Substitutions in an antibody Fv against a TusA family sulfurtransferase

The starting design is an antibody Fv that sits on a TusA family sulfurtransferase from Methylocystaceae. All structures and binding outcomes here are computational predictions, not experimental measurements.

Target: MSRGCGFDLRGLRCPLPALKAKRALGRARTGEQIVVISDDPLAGIDVPNAAREAGGEIVSVEPDGAASRFTMRKPG

Starting design: VH: EVQLVESGGGLVQPGGSLRLSCAASEFTFSSYRMSWVRQAPGKGLEWVSVIDTGGRTYYADSVKGRFTISRDNSKNTLYLQMNSLRAEDTGVYYCARIVRSYFDYWGQGTLVTVSS VL: DIQMTQSPSSLSASVGDRVTITCQASQDDGPDVNWYQQKPGKAPKLLIFDNDNLQTGVPSRFSASGSGTDFTFTISSLQPEDIATYYCHQGSIFTSTFGQGTRLEIK

Here is the predicted structure of the unmutated complex.
């Protein structure tokens, strides 16, 4: 797992979690994984959609208390 | 107001061990990521370790394998177990609460001196 | 890994002066920059978070801006109580990095 690219976005609400996920994927190198944590109720829809729009893919979504932990990847 | 109080610092010889505690109050401790940050005498701030709400831990390279961060949510307490201490570990150790990417509240620190 | 290069390492200014401190991130990796004040013998105190947001209770003479790799922190009119060391900072889920600090003195 490529570490050093992880963003805790708790407390931020639409559109910020999606915009920051898009920005992070746009800057990522090929094959790099990005982790985003969000407690926005809409994040389950908005973050995966933003990842796909940025050309990324969702690797996993895991609960993290009241939040969700999204692992995304920039494909090669 | 959020309060963080560190304890457990002291004088220890190289190779020794020390356990730091940070008592937290006036907030829901279990809901926050927590960090240790240290400062050698006359030097800048150096991040040491973080523990998240789910118990995941991450460490600075300089302390990996020697230090263990832990938390007891039932006691509102953060811990740092420090083993194989070296002279360069000397400094003030601060407990800090994390919001997103920043440390919004800090304790007053506890001094650790590693000296022969 | 991310490095934060902060400048100057120290400076002297007169009361009323505008003071500017800069911080440069080694990579454009997206985390916002935060700024802390540490007075002699005291713990650090958060002043500015998420690039440009003032923490509650912090005087309006403090401000910051920046994006990408280049970030600035400004005191618009230096006061005697602003004697301190100032640090920039970026944090991710996995790690946290501080600048080397800027020690500010009053002439």
């Amino acid at each position: 797992m490529s570490r050093g690219c992880g963003f805790d976005l708790r407390g931020l609400r639409c559109p910020l979690p999606a915009l920051k996920a898009k920005r992070a994927l746009g800057r990522a190198r090929t094959g790099e994984q990005i982790v985003v944590i969000s407690d926005d109720p809409l994040a389950g829809i908005d973050v995966p959609n933003a990842a796909r729009e940025a050309g990324g893919e969702i690797v996993s979504v895991e609960p993290d208390g009241a939040a969700s932990r999204f692992t995304m990847r920039k494909p090669g | 107001e959020v309060q963080l109080v560190e304890s457990g610092g002291g004088l220890v010889q190289p190779g020794g061990s020390l356990r730091l505690s940070c008592a937290a109050s006036e907030f829901t401790f279990s809901s926050y990521r927590m960090s240790w940050v240290r400062q050698a005498p006359g030097k800048g701030l150096e991040w040491v370790s973080v523990i998240d709400t789910g118990g995941r831990t991450y460490y600075a390279d300089s302390v990996k394998g020697r230090f263990t961060i832990s938390r007891d949510n039932s006691k509102n307490t953060l811990y740092l177990q420090m083993n194989s201490l070296r002279a360069e570990d000397t400094g003030v150790y601060y407990c800090a609460r994390i919001v997103r990417s920043y440390f919004d509240y800090w304790g007053q620190g506890t001094l650790v001196t590693v000296s022969s | 890994d991310i490095q934060m290069t902060q400048s100057p390492s120290s400076l002297s200014a007169s009361v009323g002066d505008r003071v500017t401190i800069t911080c440069q991130a080694s990579q454009d990796d997206g985390p916002d920059v935060n700024w802390y004040q540490q007075k002699p013998g005291k713990a650090p105190k958060l002043l500015i978070f998420d690039n440009d947001n003032l923490q509650t209770g912090v005087p309006s003479r403090f401000s910051a801006s920046g994006s990408g790799t280049d970030f600035t922190f400004t005191i618009s009119s230096l006061q005697p109580e602003d004697i301190a060391t100032y640090y920039c900072h970026q944090g991710s889920i996995f790690t946290s990095t501080f600048g080397q600090g800027t020690r500010l003195e009053i002439k």

Numbering runs sequentially along each chain. Light-chain I93 and F94 cover the target's N-terminal stretch and neighboring strand, while light-chain D28 and D32 pair with the target's helical R27 and K20. Heavy-chain R33, D52 and R56 form salt bridges with target D8, R69 and E62, respectively, and heavy-chain R100 lies along the loop following target D8.

What does light-chain G30L do? It is expected to help, and the mutant becomes the running best. In CDR-L1, glycine only grazes target F7 and R27, whereas leucine rests against both and reaches R23 and A24. It probably fills a nonpolar space between strand and helix, lined partly by the arginines' carbon stems.

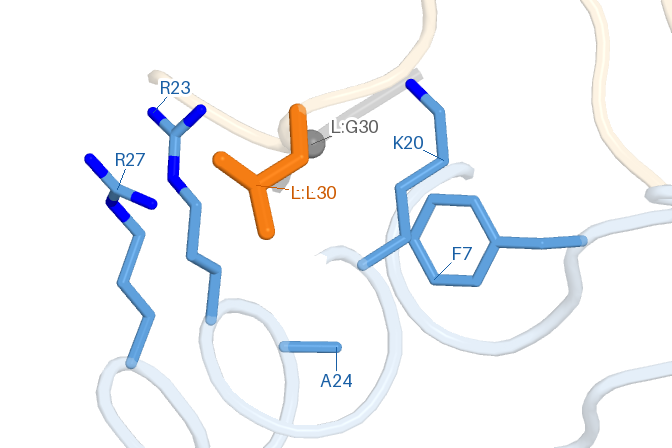
Light-chain G30L near target F7, R23, A24 and R27, with the old side chain gray, the new one orange and target residues blue. Dashes in these pictures mark polar contacts in a single prediction; the text follows the consensus of the predictions, so the two can differ.

How does light-chain S92G compare with the running best? The mutant is predicted to bind far worse. Both residues merely brush target G6, though light-chain L30 loses its contact with target R27. Contacts explain little here; glycine may loosen CDR-L3.

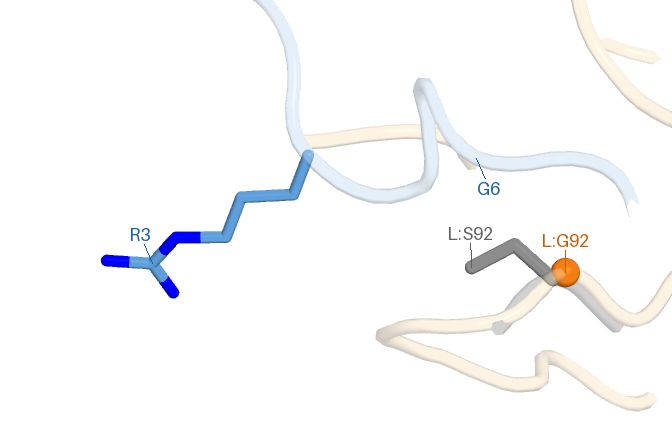
Light-chain S92G near target R3 and G6.

What about light-chain L30V? This is expected to hurt. Valine keeps only a faint touch on target F7 and gives up the helix, although light-chain D29 now meets target R27. One carbon shorter and branched closer to the backbone, valine seems unable to span leucine's space.

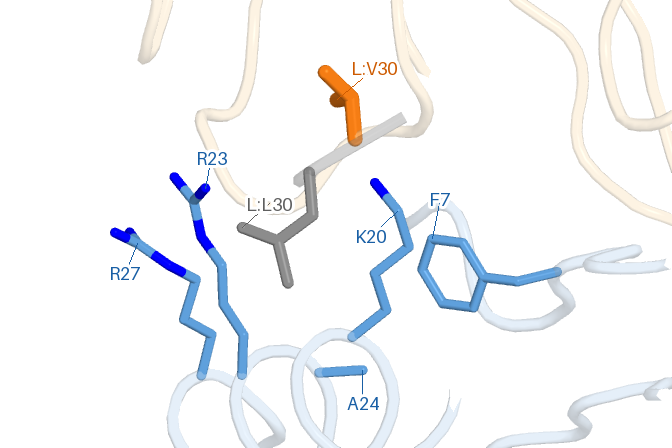
Light-chain L30V beside target F7, R23, A24 and R27.

How does light-chain D32S/I93M fare? Predicted binding is much worse. Serine drops the salt bridge to target K20, methionine keeps isoleucine's contacts, and light-chain S92 gains contact with target G4. The lost charge or methionine's flexibility could matter, but the pair does not separate them.

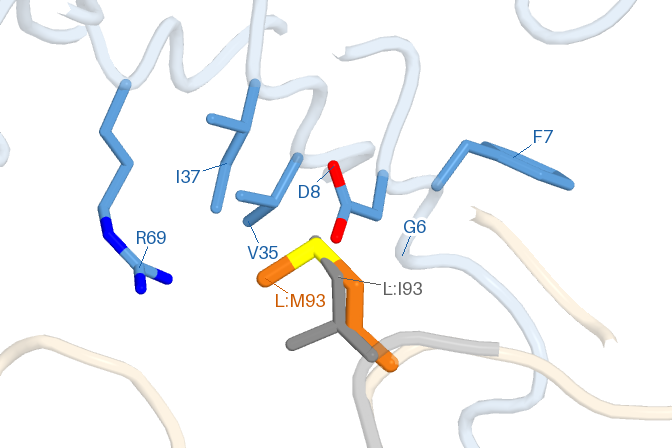
Light-chain I93M among target G6, F7, D8, V35 and I37.

What follows from heavy-chain D52G? The mutant is predicted to bind worse. This CDR-H2 aspartate pairs with target R69 while lying close to the like-charged target D64. Glycine removes both interactions, and a new backbone hydrogen bond from heavy-chain G54 to target D64 apparently cannot replace the salt bridge.

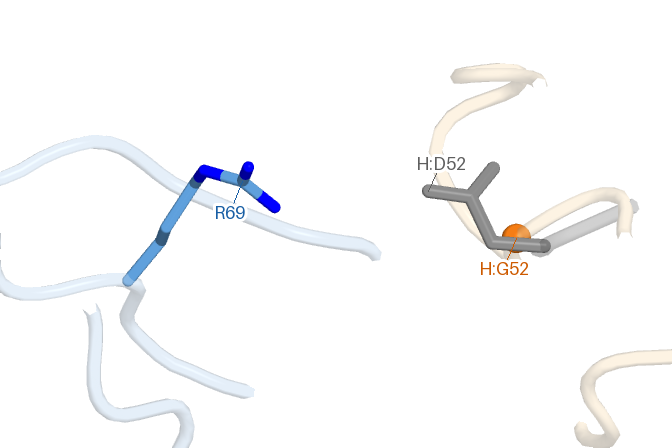
Heavy-chain D52G opposite target R69.

And light-chain D28Y? It is expected to hurt. Aspartate lies against target R27 and complements its charge, while tyrosine finds no lasting partner. That suggests an acid suits this edge of the helix.

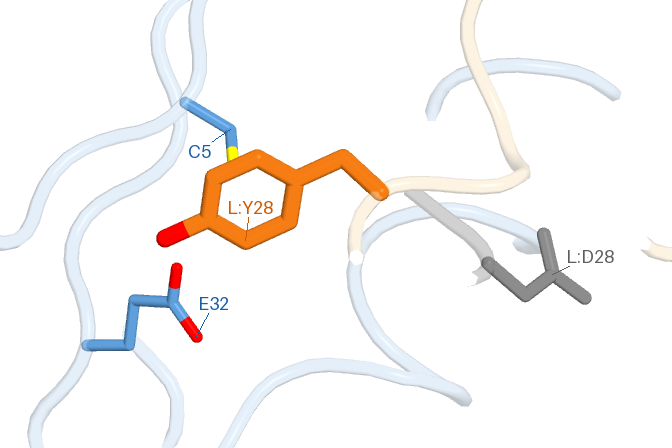
Light-chain D28Y with target C5 and E32, the old binder overlaid on the new pose.

What is the effect of heavy-chain R56N? Worse binding is predicted. Arginine bridges to target E62 and lies against target R69 despite their shared charge. The shorter, neutral asparagine loses the bridge and hardly reaches R69, so both length and charge probably count.

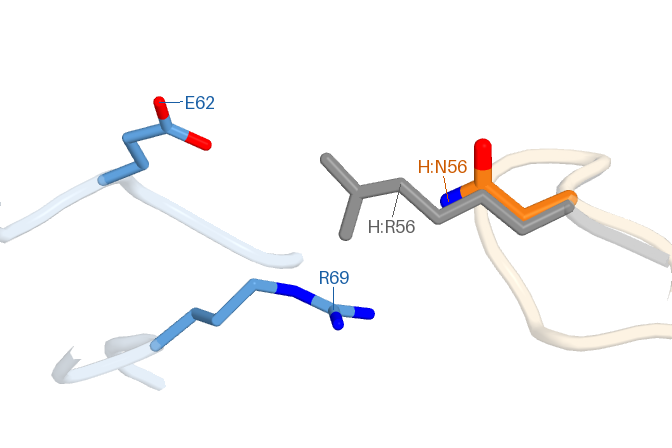
Heavy-chain R56N near target E62 and R69.

Where does heavy-chain R100Q leave the design? It is predicted to bind worse. Glutamine preserves this CDR-H3 position's hydrogen bond to the target R10 backbone and its contact with D8 and L12, but no longer nestles against L9 and R10. Light-chain L30 also loses target R23. Arginine's fuller fit along the loop appears to matter beyond the hydrogen bond.

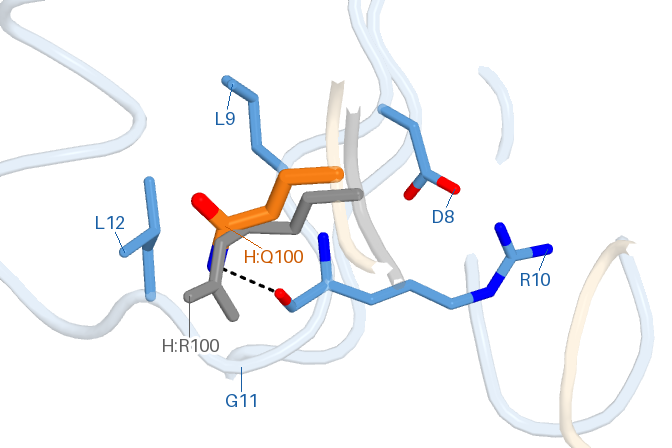
Heavy-chain R100Q along the target segment from D8 to L12.

What happens with heavy-chain R33Y and light-chain G91L together? The combination is expected to hurt greatly. Tyrosine trades the CDR-H1 salt bridge with target D8 for contact with R10 and a hydrogen bond to D64, and light-chain I93 loses D8 too. Neither residue at light-chain 91 engages the target steadily. Leaving D8 without these partners may be costly, but leucine could also disturb its own loop.

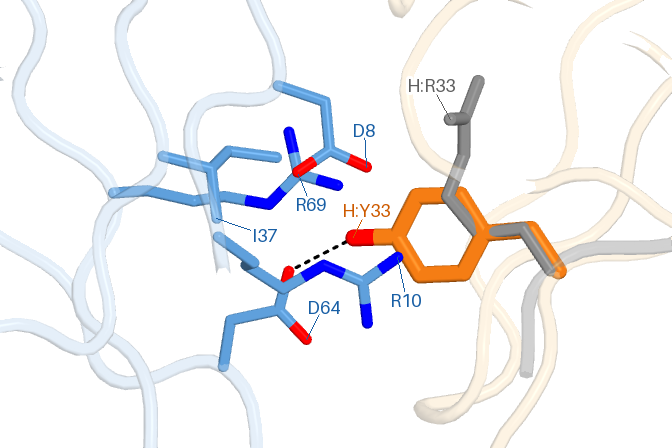
Heavy-chain R33Y near target D8, R10 and D64.

How does light-chain F94V turn out? Binding is predicted to be far worse, with no reliable placement of the mutant on the target. Phenylalanine covers target C5, G6 and V35. Valine may be too small for that surface, though its own contacts cannot be read.

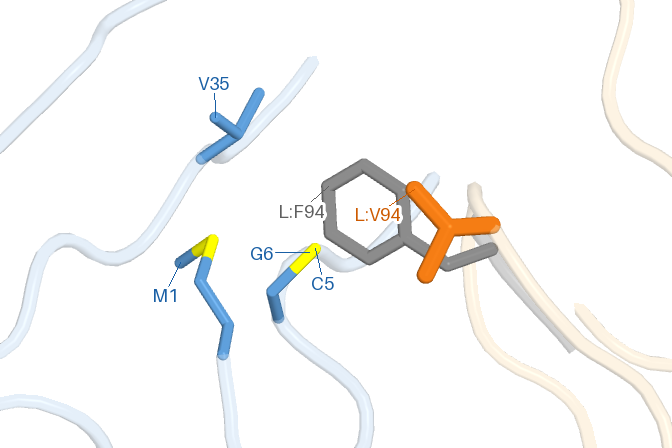
Light-chain F94V near target C5, G6 and V35.

And light-chain I93F? This is expected to hurt severely, and the modelled complex is too uncertain to interpret. Isoleucine makes a backbone hydrogen bond with target G6 and fits among G6, F7, D8, V35 and I37. A rigid ring might crowd that site.

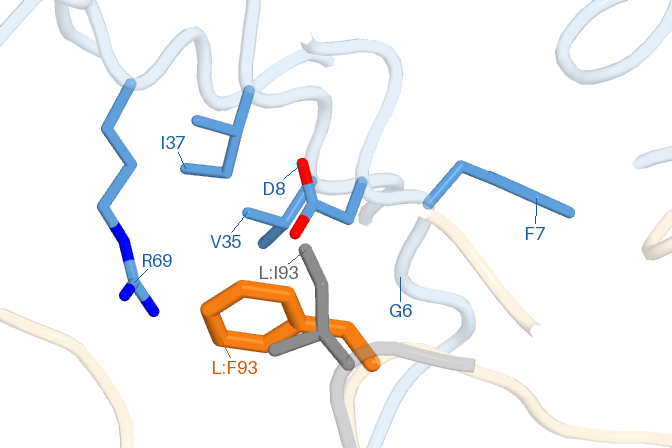
Light-chain I93F with target G6, F7, D8, V35 and I37.

What comes of light-chain P31Q? The mutant is predicted to bind better and becomes the running best, keeping light-chain L30. Proline has by now no persistent target contact, while glutamine lies against target F7 and hydrogen-bonds to the G6 backbone. Unlike proline it can donate hydrogen bonds, and the gains seem to outweigh the lost salt bridge between light-chain D32 and target K20.

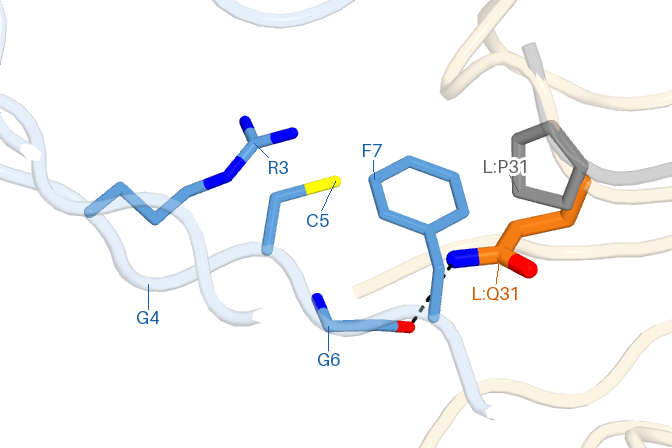
Light-chain P31Q beside the target segment from R3 to F7.

What does light-chain D29L/S92H do? Far worse binding is predicted. Aspartate skims target R3 and F7, and serine skims G6. Both replacements settle against target C5, while light-chain Q31 loses its hydrogen bond to target G6. The added bulk may displace that bond, but neither substitution can be singled out.

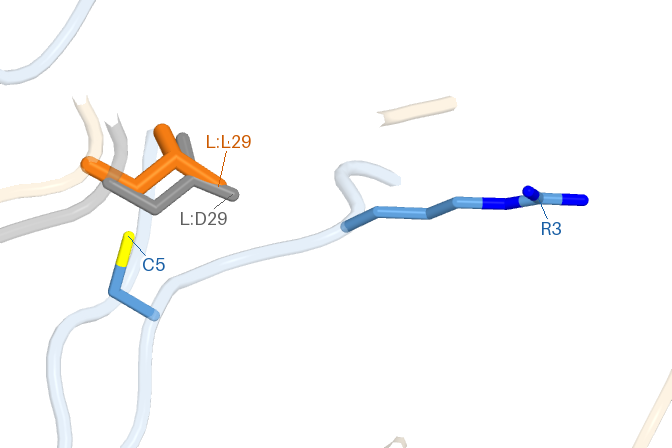
Light-chain D29L near target R3 and C5.

How does light-chain L30Y compare? It is expected to hurt. Tyrosine still touches target R23 and R27 but loses F7, A24 and the backbone hydrogen bond that leucine now makes to K20. The salt bridge from light-chain D28 to target R27 also goes. The ring is probably too bulky to sit where leucine does.

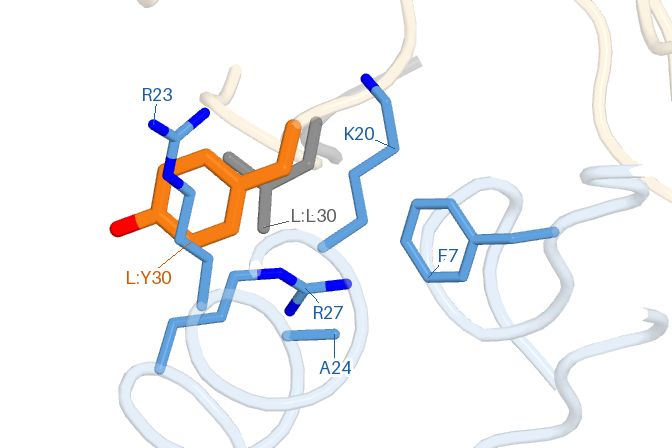
Light-chain L30Y beside target F7, K20, R23, A24 and R27.

What about light-chain Q31Y/F94W? The pair is expected to help, and both substitutions enter the running best. Tyrosine keeps the target F7 contact and G6 hydrogen bond and adds C5, which light-chain D29 now also touches. Tryptophan retains target C5, G6 and V35 and extends to R3 and G4. Heavy-chain T53 and Y58 lose hydrogen bonds to target R10 and R69, respectively, and light-chain I93 loses target I37. Broader aromatic cover plausibly compensates, though each ring's share is unknown.

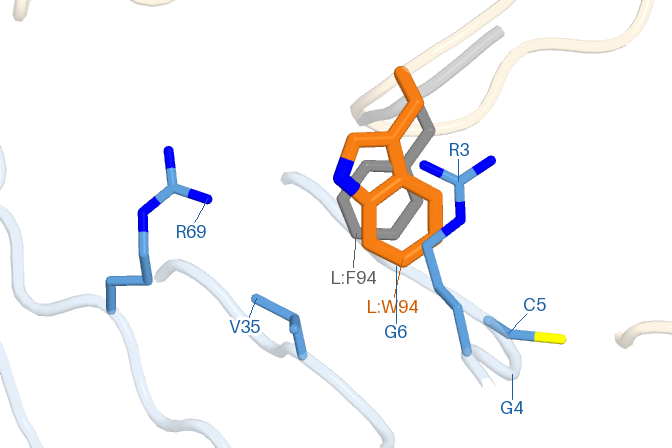
Light-chain F94W with target R3, G4, C5, G6 and V35.

How does heavy-chain R100W fare with light-chain L30V? The mutant is predicted to bind much worse and has no dependable modelled position. It replaces both the arginine lining the target's R10 loop and the leucine linking target F7 to the helix. Valine alone is already expected to hurt, so tryptophan's part is unclear.

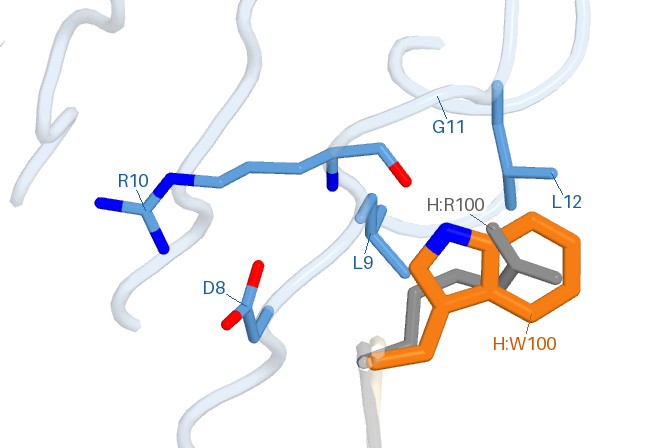
Heavy-chain R100W with target D8 to L12, the mutant overlaid on the earlier design's pose.

What is the result of light-chain D32E/I93L? Predicted binding is about the same, so the running best stays. The longer glutamate turns a marginal contact with target K20 into a salt bridge, and leucine keeps isoleucine's contacts while reaching target I37. These additions bring no clear net gain, and the contacts do not show why.

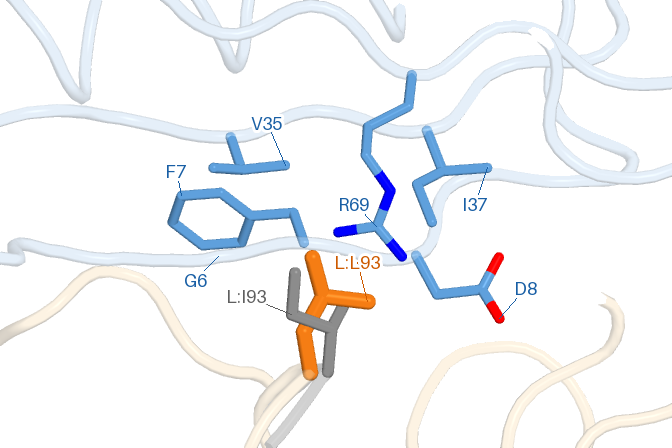
Light-chain I93L among target G6, F7, D8, V35 and I37.

Which design is best overall? It carries light-chain G30L/P31Y/F94W with an unchanged heavy chain. It is predicted to bind far better than the start, and its interface is modelled with confidence.

Final design: VH: EVQLVESGGGLVQPGGSLRLSCAASEFTFSSYRMSWVRQAPGKGLEWVSVIDTGGRTYYADSVKGRFTISRDNSKNTLYLQMNSLRAEDTGVYYCARIVRSYFDYWGQGTLVTVSS VL: DIQMTQSPSSLSASVGDRVTITCQASQDDLYDVNWYQQKPGKAPKLLIFDNDNLQTGVPSRFSASGSGTDFTFTISSLQPEDIATYYCHQGSIWTSTFGQGTRLEIK

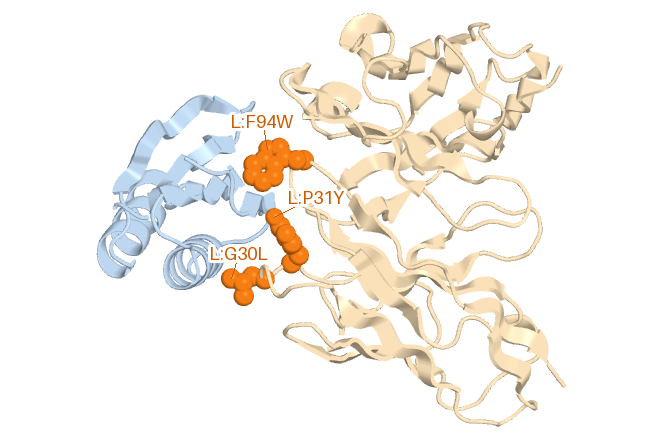
The whole final complex, with the target pale blue, the binder pale orange and side chains that differ from the start as orange spheres.

What does this target want from a binder? The predictions favor close cover of target R3 to F7: a large aromatic at light-chain 94, a branched aliphatic at light-chain 93, and a residue at light-chain 31, such as glutamine or tyrosine, that touches F7 and hydrogen-bonds to the G6 backbone. At light-chain 30, leucine fits between strand and helix better than glycine, valine or tyrosine.

Around this core, they favor acids at light-chain 28 and heavy-chain 52 facing target R27 and R69, and arginines at heavy-chain 56 and 100 for target E62 and the R10 loop. Heavy-chain R33 also looks worth keeping for target D8, though it is only changed as part of a pair. A salt bridge to target K20 seems less decisive. The predictions argue against stripping the other charges, shrinking light-chain 94 to valine, or putting phenylalanine at light-chain 93 or glycine at light-chain 92.